Mutating a nanobody against a haloacid dehalogenase

The target was a haloacid dehalogenase from Gammaproteobacteria: MLNQKIISPTRYAFFDVDDTVISMKSMFSFMDLYFEYYPNKVLQQQFNDKMNALIQNDTKWEIANTIYYSYFKNFSISNVNTACQKWFSKYASDKSRFYHKNVLKRLRQHQSEGAVCVFVSGSFRELLQPIANELSVKHILSINLERKDFMYTGNIIPPQTIGVGKARALTEFIEDKQADANQCFAYGDDISDIPMLEIVGNPIAVSGGRRLEAYANSLGWQVINP

The starting nanobody, numbered sequentially along the chain, was: QVQLQESGGGLVQAGGSLRLSCAASERNPSILAMGWFRQGPGKEREFAAAIIWLAGRTYYADSVKGRFTISRDNDKNTVYLQMNSLKPDDTAVYYCAALESFYELRMKRIEEIYYWGQGTQVTVSS

In silico complex, binder last:
């Protein structure tokens, strides 16, 4: 028996979700749908005004992400879960439009080669879970929301998976699994994904005509079309 | 708190070589890269080389490409800078740094680097 020697470490492929795996941004579309099912016109207007102001002021990603989740204060966990299921039913009904086909092809290729795929996202776990289930993704590194008395408090449970926080989450995951970062892949579409892309041996930028593509080309990173 | 200890500086003639070392006191998962910066007489501190801790990918300033090589020893939490074909213009204090992200360095955000060594002098005589 010649081949019972060394078990290679598991290879991982890390995927940003919004505008990477899926062809849309999940967080604002979720909040619109949530208020459609659970109306609160005053709160909805406050949310929209605040988030628009943050965008206009080019606010740091981590701060905007924290403020987004602060609006979950006193949302029923049951209602949010129901809205997550409704969101997936609404937007994932047309799979060919919902998913980026070339990113899905890469995800399935990794799985067929025995690699483990992992989502890394500034969105929250409950919204991402149906996507992960459909694509057989077992690991989600995401925002986790603090709960009390069957409601959300509006607080994030650290670590915050945005910007450098995505890179920290990947680092902890890779070290915990004793994986070889040189054999790992990471996929992202935005400047905020660069920290996580920098820490793997196989960074891949998903094209969208953004500043990430220029950065990736300058470093010789692979660029793929969605 | 991560503490960085540099060694290996000194006096060398042009065309010569030196090897710098920088040992980190502990592994900190928030530190994604380590690197070397230098400050020549009357100049601002500038980037020289960096290595991504997990993947081992390296980055170099144009002024040192092909002459300097950065490497790491994960078991010792140590990075090295092999400096070959040294020129008088390479004379500087060399500082080791621990970085939360190399991207922020590329965007010239050196003030956001909080982990620095004390520096080691490299002098290249003609």
């Amino acid at each position: 028996m010649l081949n019972q020697k060394i078990i290679s470490p598991t290879r991982y492929a890390f995927f940003d979700v919004d505008d990477t795996v899926i062809s849309m941004k999940s967080m604002f579309s979720f909040m619109d749908l949530y208020f459609e099912y659970y109306p609160n016109k005053v709160l909805q207007q406050q949310f929209n005004d605040k988030m628009n102001a943050l965008i206009q002021n080019d606010t740091k990603w981590e701060i905007a992400n924290t403020i987004y989740y602060s609006y979950f204060k006193n949302f029923s966990i049951s209602n949010v879960n129901t809205a997550c299921q409704k969101w997936f039913s609404k937007y994932a009904s047309d799979k060919s439009r919902f998913y980026h086909k070339n990113v899905l092809k890469r995800l399935r290729q990794h799985q067929s080669e025995g690699a483990v795929c992992v989502f890394v996202s500034g969105s929250f776990r409950e919204l991402l879970q149906p996507i992960a289930n459909e694509l057989s993704v077992k690991h989600i590194l995401s925002i986790n929301l603090e709960r009390k008395d069957f409601m959300y408090t509006g607080n994030i449970i650290p670590p915050q998976t945005i910007g450098v926080g995505k890179a920290r989450a990947l680092t902890e995951f890779i070290e915990d699994k004793q994986a070889d970062a040189n054999q790992c892949f990471a996929y992202g579409d935005d400047i905020s994904d660069i920290p996580m892309l920098e820490i793997v041996g196989n960074p891949i930028a998903v094209s969208g005509g953004r500043r990430l593509e220029a950065y990736a080309n300058s470093l010789g990173w692979q660029v793929i079309n969605p | 708190q991560v503490q960085l200890q540099e060694s290996g500086g000194g006096l060398v003639q042009a065309g010569g070589s030196l090897r710098l070392s920088c040992a980190a006191s502990e592994r900190n998962p928030s530190i994604l890269a380590m690197g070397w910066f230098r400050q020549g007489p009357g100049k601002e501190r500038e980037f020289a080389a960096a290595i991504i801790w997990l993947a081992g990918r390296t980055y170099y300033a144009d002024s040192v490409k092909g002459r300097f090589t950065i490497s790491r020893d994960n078991d010792k939490n140590t990075v090295y800078l092999q400096m070959n074909s040294l020129k008088p213009d390479d004379t500087a204090v060399y500082y080791c740094a621990a970085l939360e992200s190399f991207y922020e360095l590329r965007m010239k955000r050196i003030e956001e680097i909080y982990y620095w060594g004390q520096g080691t002098q490299v002098t290249v005589s003609s």

All structures and binding effects here were computed, and none was measured.

The first mutant was R57E/E100D, and its predicted interface was far less stable. Binder R57 in CDR2 had hydrogen-bonded to the backbone of target E198 and V200, while binder E100 in CDR3 had formed a salt bridge with target R168. Glutamate cannot replace arginine as a donor, and aspartate has a shorter reach than glutamate. Either could have hurt, but the mutant could not be placed reliably.

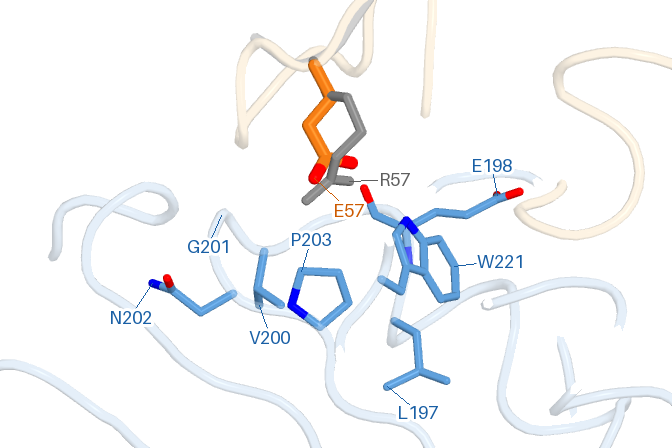
R57E overlaid on the earlier pose near target E198 and V200, with the old side chain gray, the new one orange and target residues blue. Dashes in these pictures mark polar contacts in a single prediction; the discussion ignores those that don't recur across predictions.

S30E/Y59F/R106I was predicted to associate less readily than the parent sequence, still the starting nanobody. Binder S30 had only grazed target R168, while binder Y59 and R106 had rested against target L219 and Y215, respectively. The mutations added an acid and removed a hydroxyl and a positive charge. With no dependable pose, the cause stayed open.

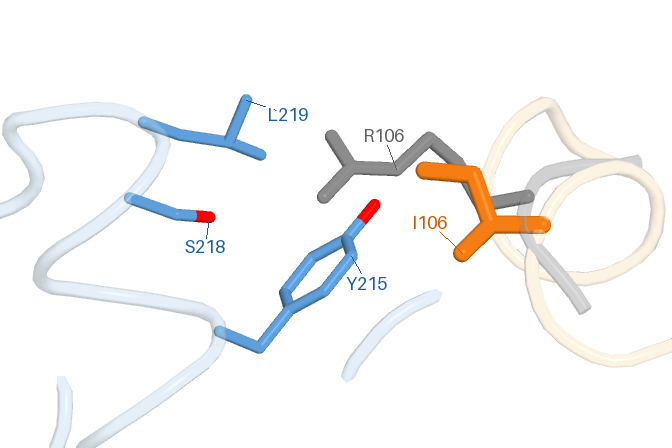
R106I beside target Y215, S218 and L219.

L54I/A55N/R57K, all in CDR2, outperformed the parent sequence in the predictions and replaced it. Binder I54 kept leucine's contacts with target T171, I174 and A181, and traded target E175 for the hydrophobic I199, which binder I52 stopped touching. Binder N55 retained the backbone hydrogen bond to target N182 and added bonds to the backbone of target E198 and I199, a natural job for an amide. Binder K57 kept only the bond to target V200. Better packing and the new amide may both have helped.

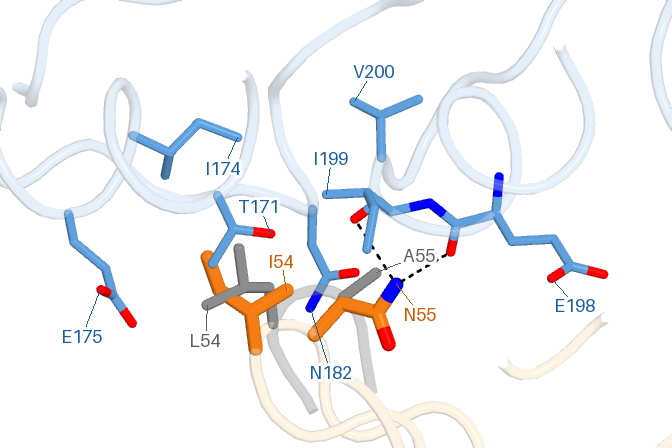
L54I and A55N among target T171, I174, N182, E198 and I199.

With I54T/N55G, predicted engagement faded. Binder T54 hydrogen-bonded to target E175 and still touched T171, but lost target I174, A181 and I199. Binder G55, having no side chain, kept only its backbone bond to target N182. Binder I52 and Y59 picked up contacts, apparently too little to replace the hydrophobic packing and the amide.

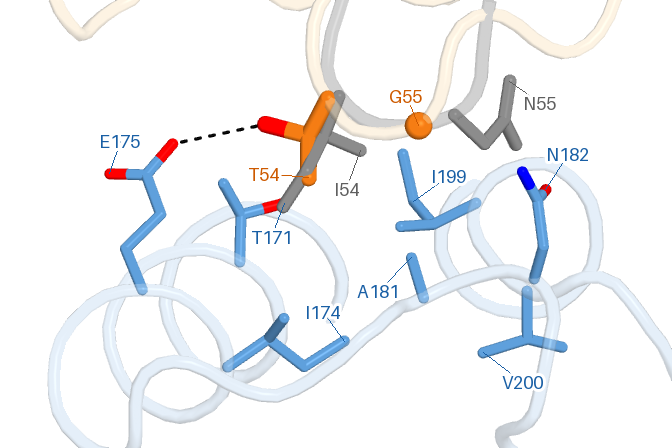
I54T and N55G near target T171, I174, E175 and N182.

R27K/I54L/F102E produced much looser predicted binding and no trustworthy pose. Binder R27 in CDR1 had formed a salt bridge with target E175, and F102 in CDR3 had brushed target E198. Leucine had already fitted at binder position 54 in the starting design, so I would look first at the shorter lysine or at the acid introduced near target E198, though neither was tested alone.

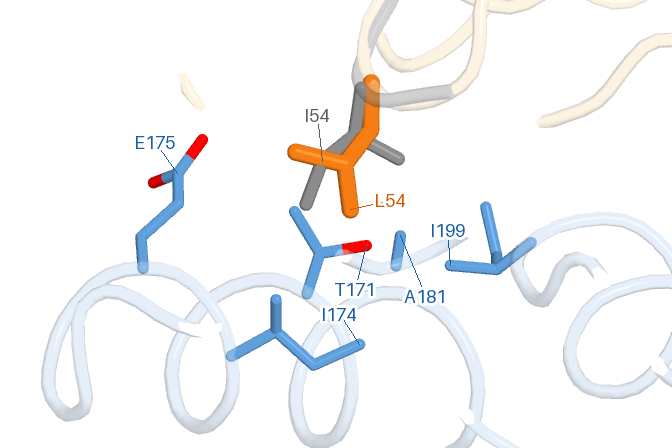
I54L with target T171, I174, E175, A181 and I199.

After S101A/F102L/Y114L in CDR3, the modelled interface was more stable, and this became the parent sequence. Binder A101 lay against target P195 as serine had, L102 still only skimmed target E198, and position 114 had no lasting contact before or after. The gains came elsewhere: binder L32 packed against target R168, and binder R106 formed a salt bridge with target E198. The smaller side chains may have let the loop settle differently.

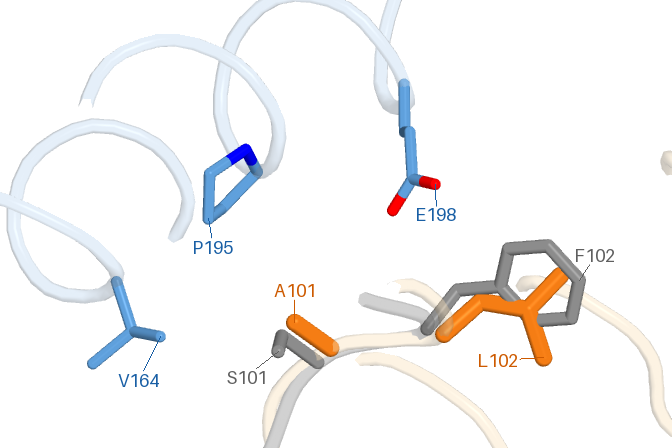
S101A and F102L near target V164, P195 and E198.

E100G/M107G was expected to associate more readily and was carried forward too. Binder position 100 gave up its salt bridge with target R168 and most of its contact with target V164, while position 107 remained away from the target. Meanwhile binder I54 reached target E175, K57 exchanged its bond to target V200 for a salt bridge with target E198, and binder Y59 hydrogen-bonded to that same glutamate. Binder A101 left target P195. Glycine's flexibility perhaps allowed a rearrangement worth more than the lost contacts.

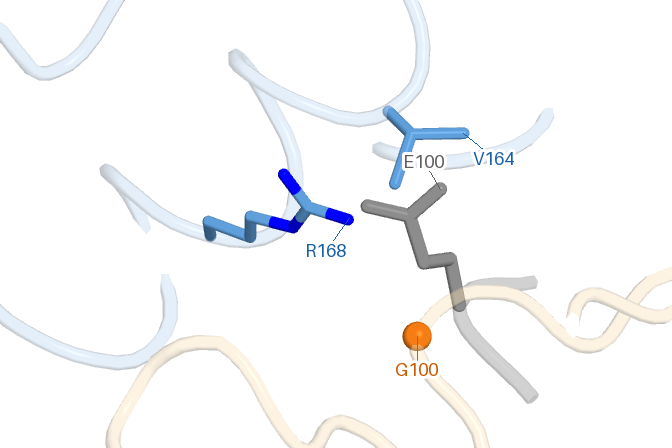
E100G beside target V164 and R168.

R27G/I54Q/Y103S fell far short of the parent sequence in the predictions, with no reliable placement. It removed binder R27's charge partnership with target E175, put a polar amide at position 54 among target I174, A181 and I199, and deleted the ring that binder Y103 had laid against target I194, P195 and E198. Any of these could have been costly.

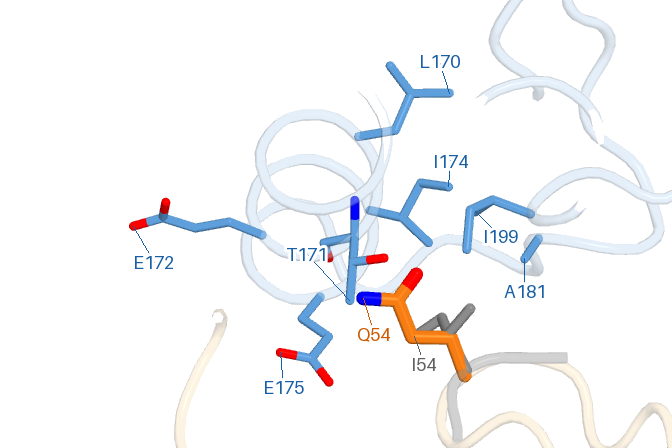
I54Q overlaid on the earlier pose near target T171, I174, A181 and I199.

M34S/E104I weakened predicted engagement. Binder position 34 in CDR1 made no steady contact either way. Binder E104 had lightly touched target I194, E198 and L219, whereas isoleucine packed against L219 alone. That reasonable hydrophobic pairing did not explain the decline; shrinking the methionine may have disturbed the nanobody's own packing.

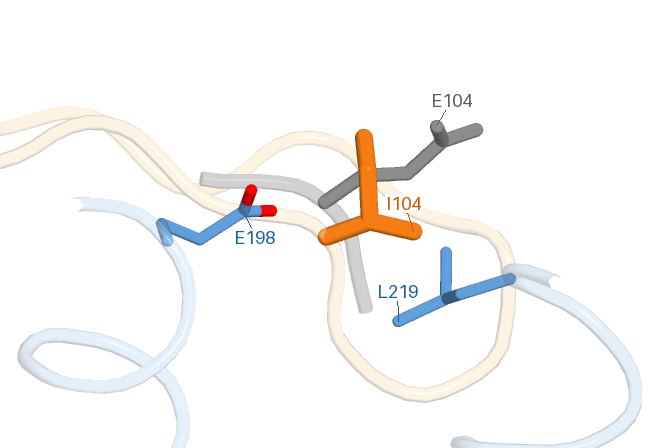
E104I near target E198 and L219.

N28D/I31V/G56R gave roughly equivalent predicted binding, and the parent sequence was retained. These CDR1 and CDR2 positions had no persistent target contact before or after, which probably explains why even new charges made little difference.

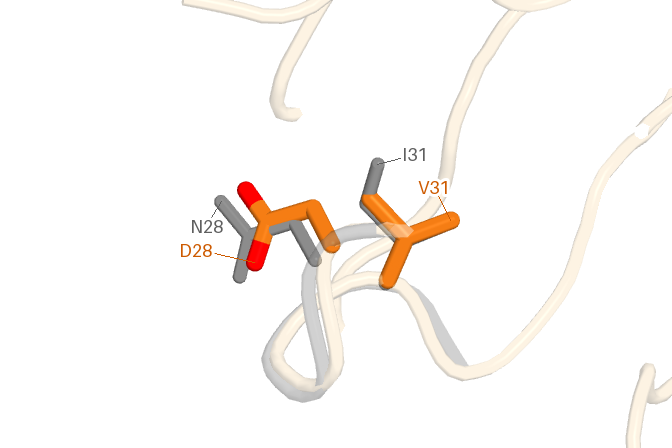
N28D and I31V, with no target residue close enough to draw.

E104I/K108G left the modelled interface less stable. This time binder I104 made no steady contact, and position 108 had none with either residue. Binder R106, however, lost both its hydrogen bond and its packing with target Y215, suggesting a shift in CDR3. Both mutants containing E104I had now declined, though each carried another mutation.

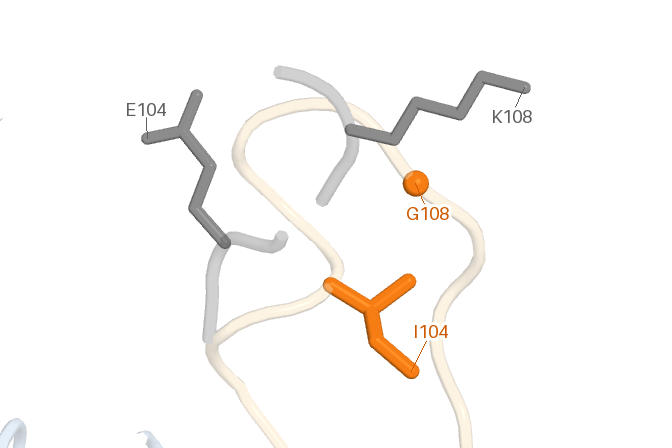
E104I and K108G, with the old binder overlaid on the new pose and no target residue near enough to draw.

W53H/N55A in CDR2 was predicted to associate far less readily. Binder H53 hydrogen-bonded to target E175, which tryptophan had scarcely touched. Binder A55 kept the backbone bond to target N182 but lost those to target E198 and I199, much as glycine had. Binder I54 also lost target T171, and binder R106 its bond to target Y215. This again pointed to the amide, although losing tryptophan's bulk may have contributed.

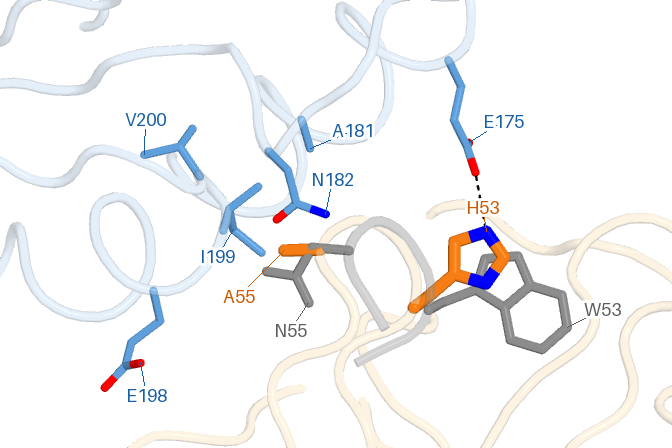
W53H and N55A near target E175, N182, E198 and I199.

L32F/I54F/Y103V badly underperformed the parent sequence in the predictions and yielded no convincing pose. Binder L32 had fitted against target A167, R168 and T171, and binder I54 against the neighboring helical surface. Phenylalanines may have crowded those sites, while valine probably could not cover target I194 and P195 as tyrosine had.

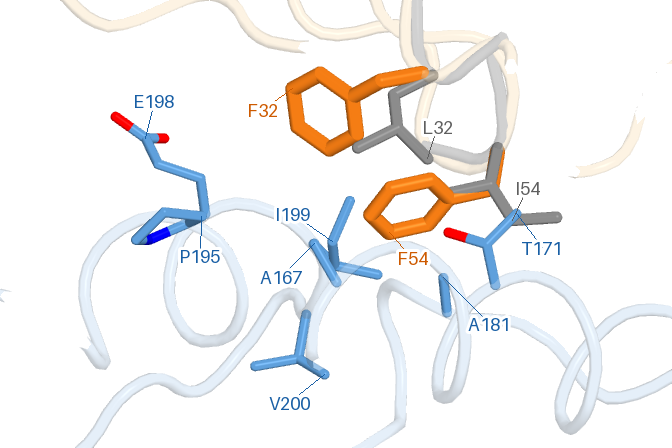
L32F and I54F overlaid on the earlier pose near target A167, T171, A181 and I199.

With P29Y/G100E/E112A, predicted engagement dropped. Binder Y29 in CDR1 packed against target R168, E172 and E175 and hydrogen-bonded to E175, much more than proline had done. But binder A112 lost glutamate's salt bridge with target R168, and the restored E100 touched target V164 without recovering its own. Binder L32 also lost target R168 and T171. The new contacts apparently did not cover these losses.

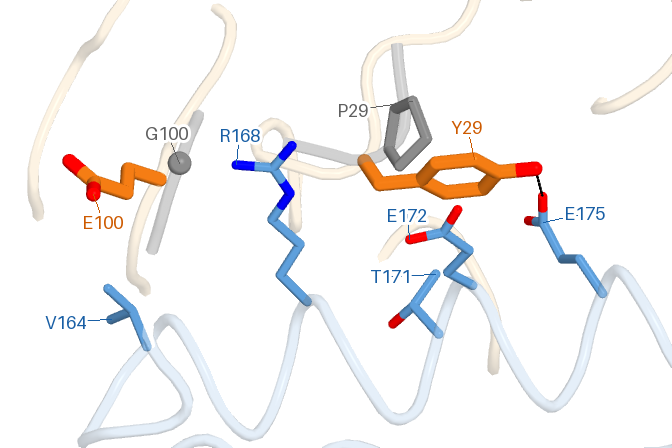
P29Y and G100E near target V164, R168, E172 and E175.

Y59L/R106L produced looser predicted binding. Binder L59 lost tyrosine's hydrogen bond to target E198, and binder L106 still packed against target Y215 but could not hydrogen-bond to it. Binder K57's salt bridge with target E198 disappeared as well, despite some new contacts nearby. As with the earlier Y59F and R106I, removing these polar groups together accompanied a decline.

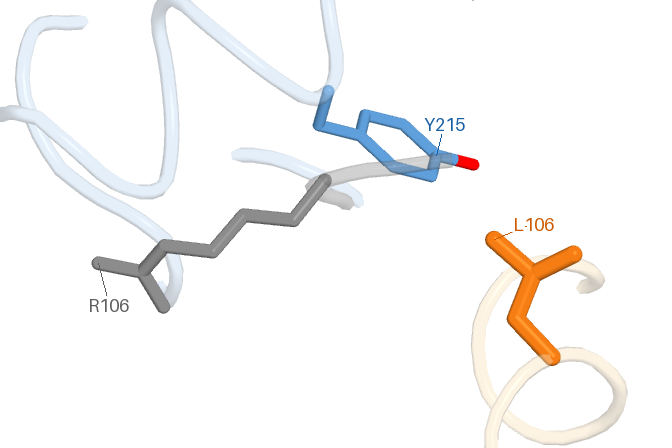
R106L beside target Y215, with the old binder overlaid on the new pose.

After R27W/S30I in CDR1, the computed interface was far less stable. Binder W27 lost the salt bridge with target E175 and found no steady replacement. Binder I30 packed against target R168, but binder L32 lost target A167. Every mutant replacing R27 had fared much worse, suggesting that arginine mattered, though it was never changed alone.

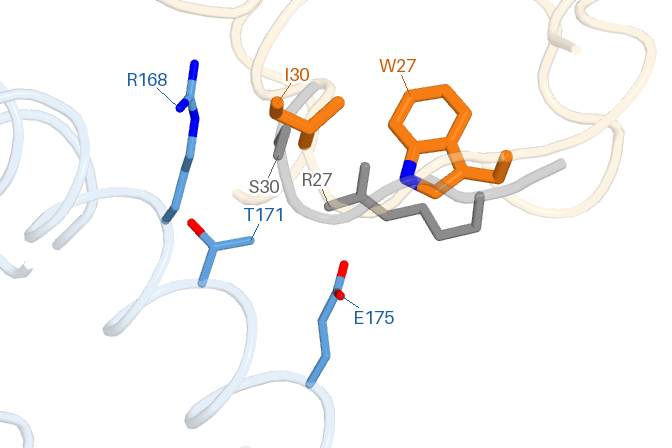
R27W and S30I near target R168, T171 and E175.

The best design overall was therefore the one reached with E100G/M107G, carrying L54I/A55N/R57K/E100G/S101A/F102L/M107G/Y114L. It was predicted to bind far better than the start, with moderate confidence in the modelled interface.

Its sequence was: QVQLQESGGGLVQAGGSLRLSCAASERNPSILAMGWFRQGPGKEREFAAAIIWINGKTYYADSVKGRFTISRDNDKNTVYLQMNSLKPDDTAVYYCAALGALYELRGKRIEEILYWGQGTQVTVSS

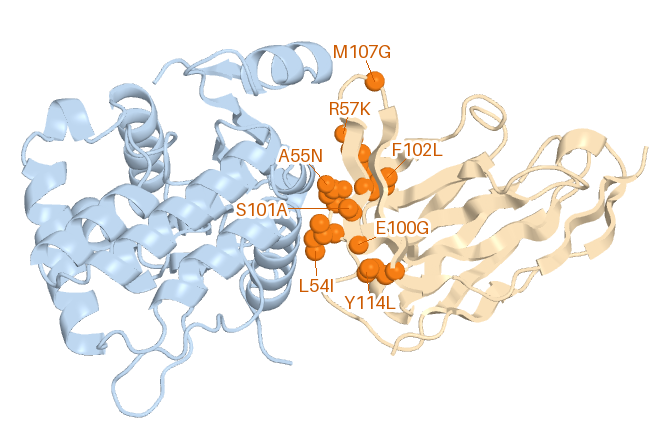
The final complex, with the target pale blue, the binder pale orange and side chains that differ from the start shown as orange spheres.

For this mostly helical site, the predictions favored aliphatic side chains at binder positions 32 and 54: leucine against target A167, R168 and T171, and isoleucine against target T171, I174, A181 and I199. They favored binder N55 for bonding to the backbone of target E198 and I199, and the ring of binder Y103 over target I194 and P195. Around that packing, binder R27 paired with target E175, binder E112 with target R168, and binder K57 and Y59 with target E198, while binder L105 and R106 held target Y215. Small residues suited binder positions 100 and 101, near target V164.

The predictions argued against replacing binder R27, putting polar or aromatic residues at 54, shrinking 55 or 103, and making 59, 104 or 106 purely hydrophobic. Because mutations always came in groups, each of these preferences remains an inference.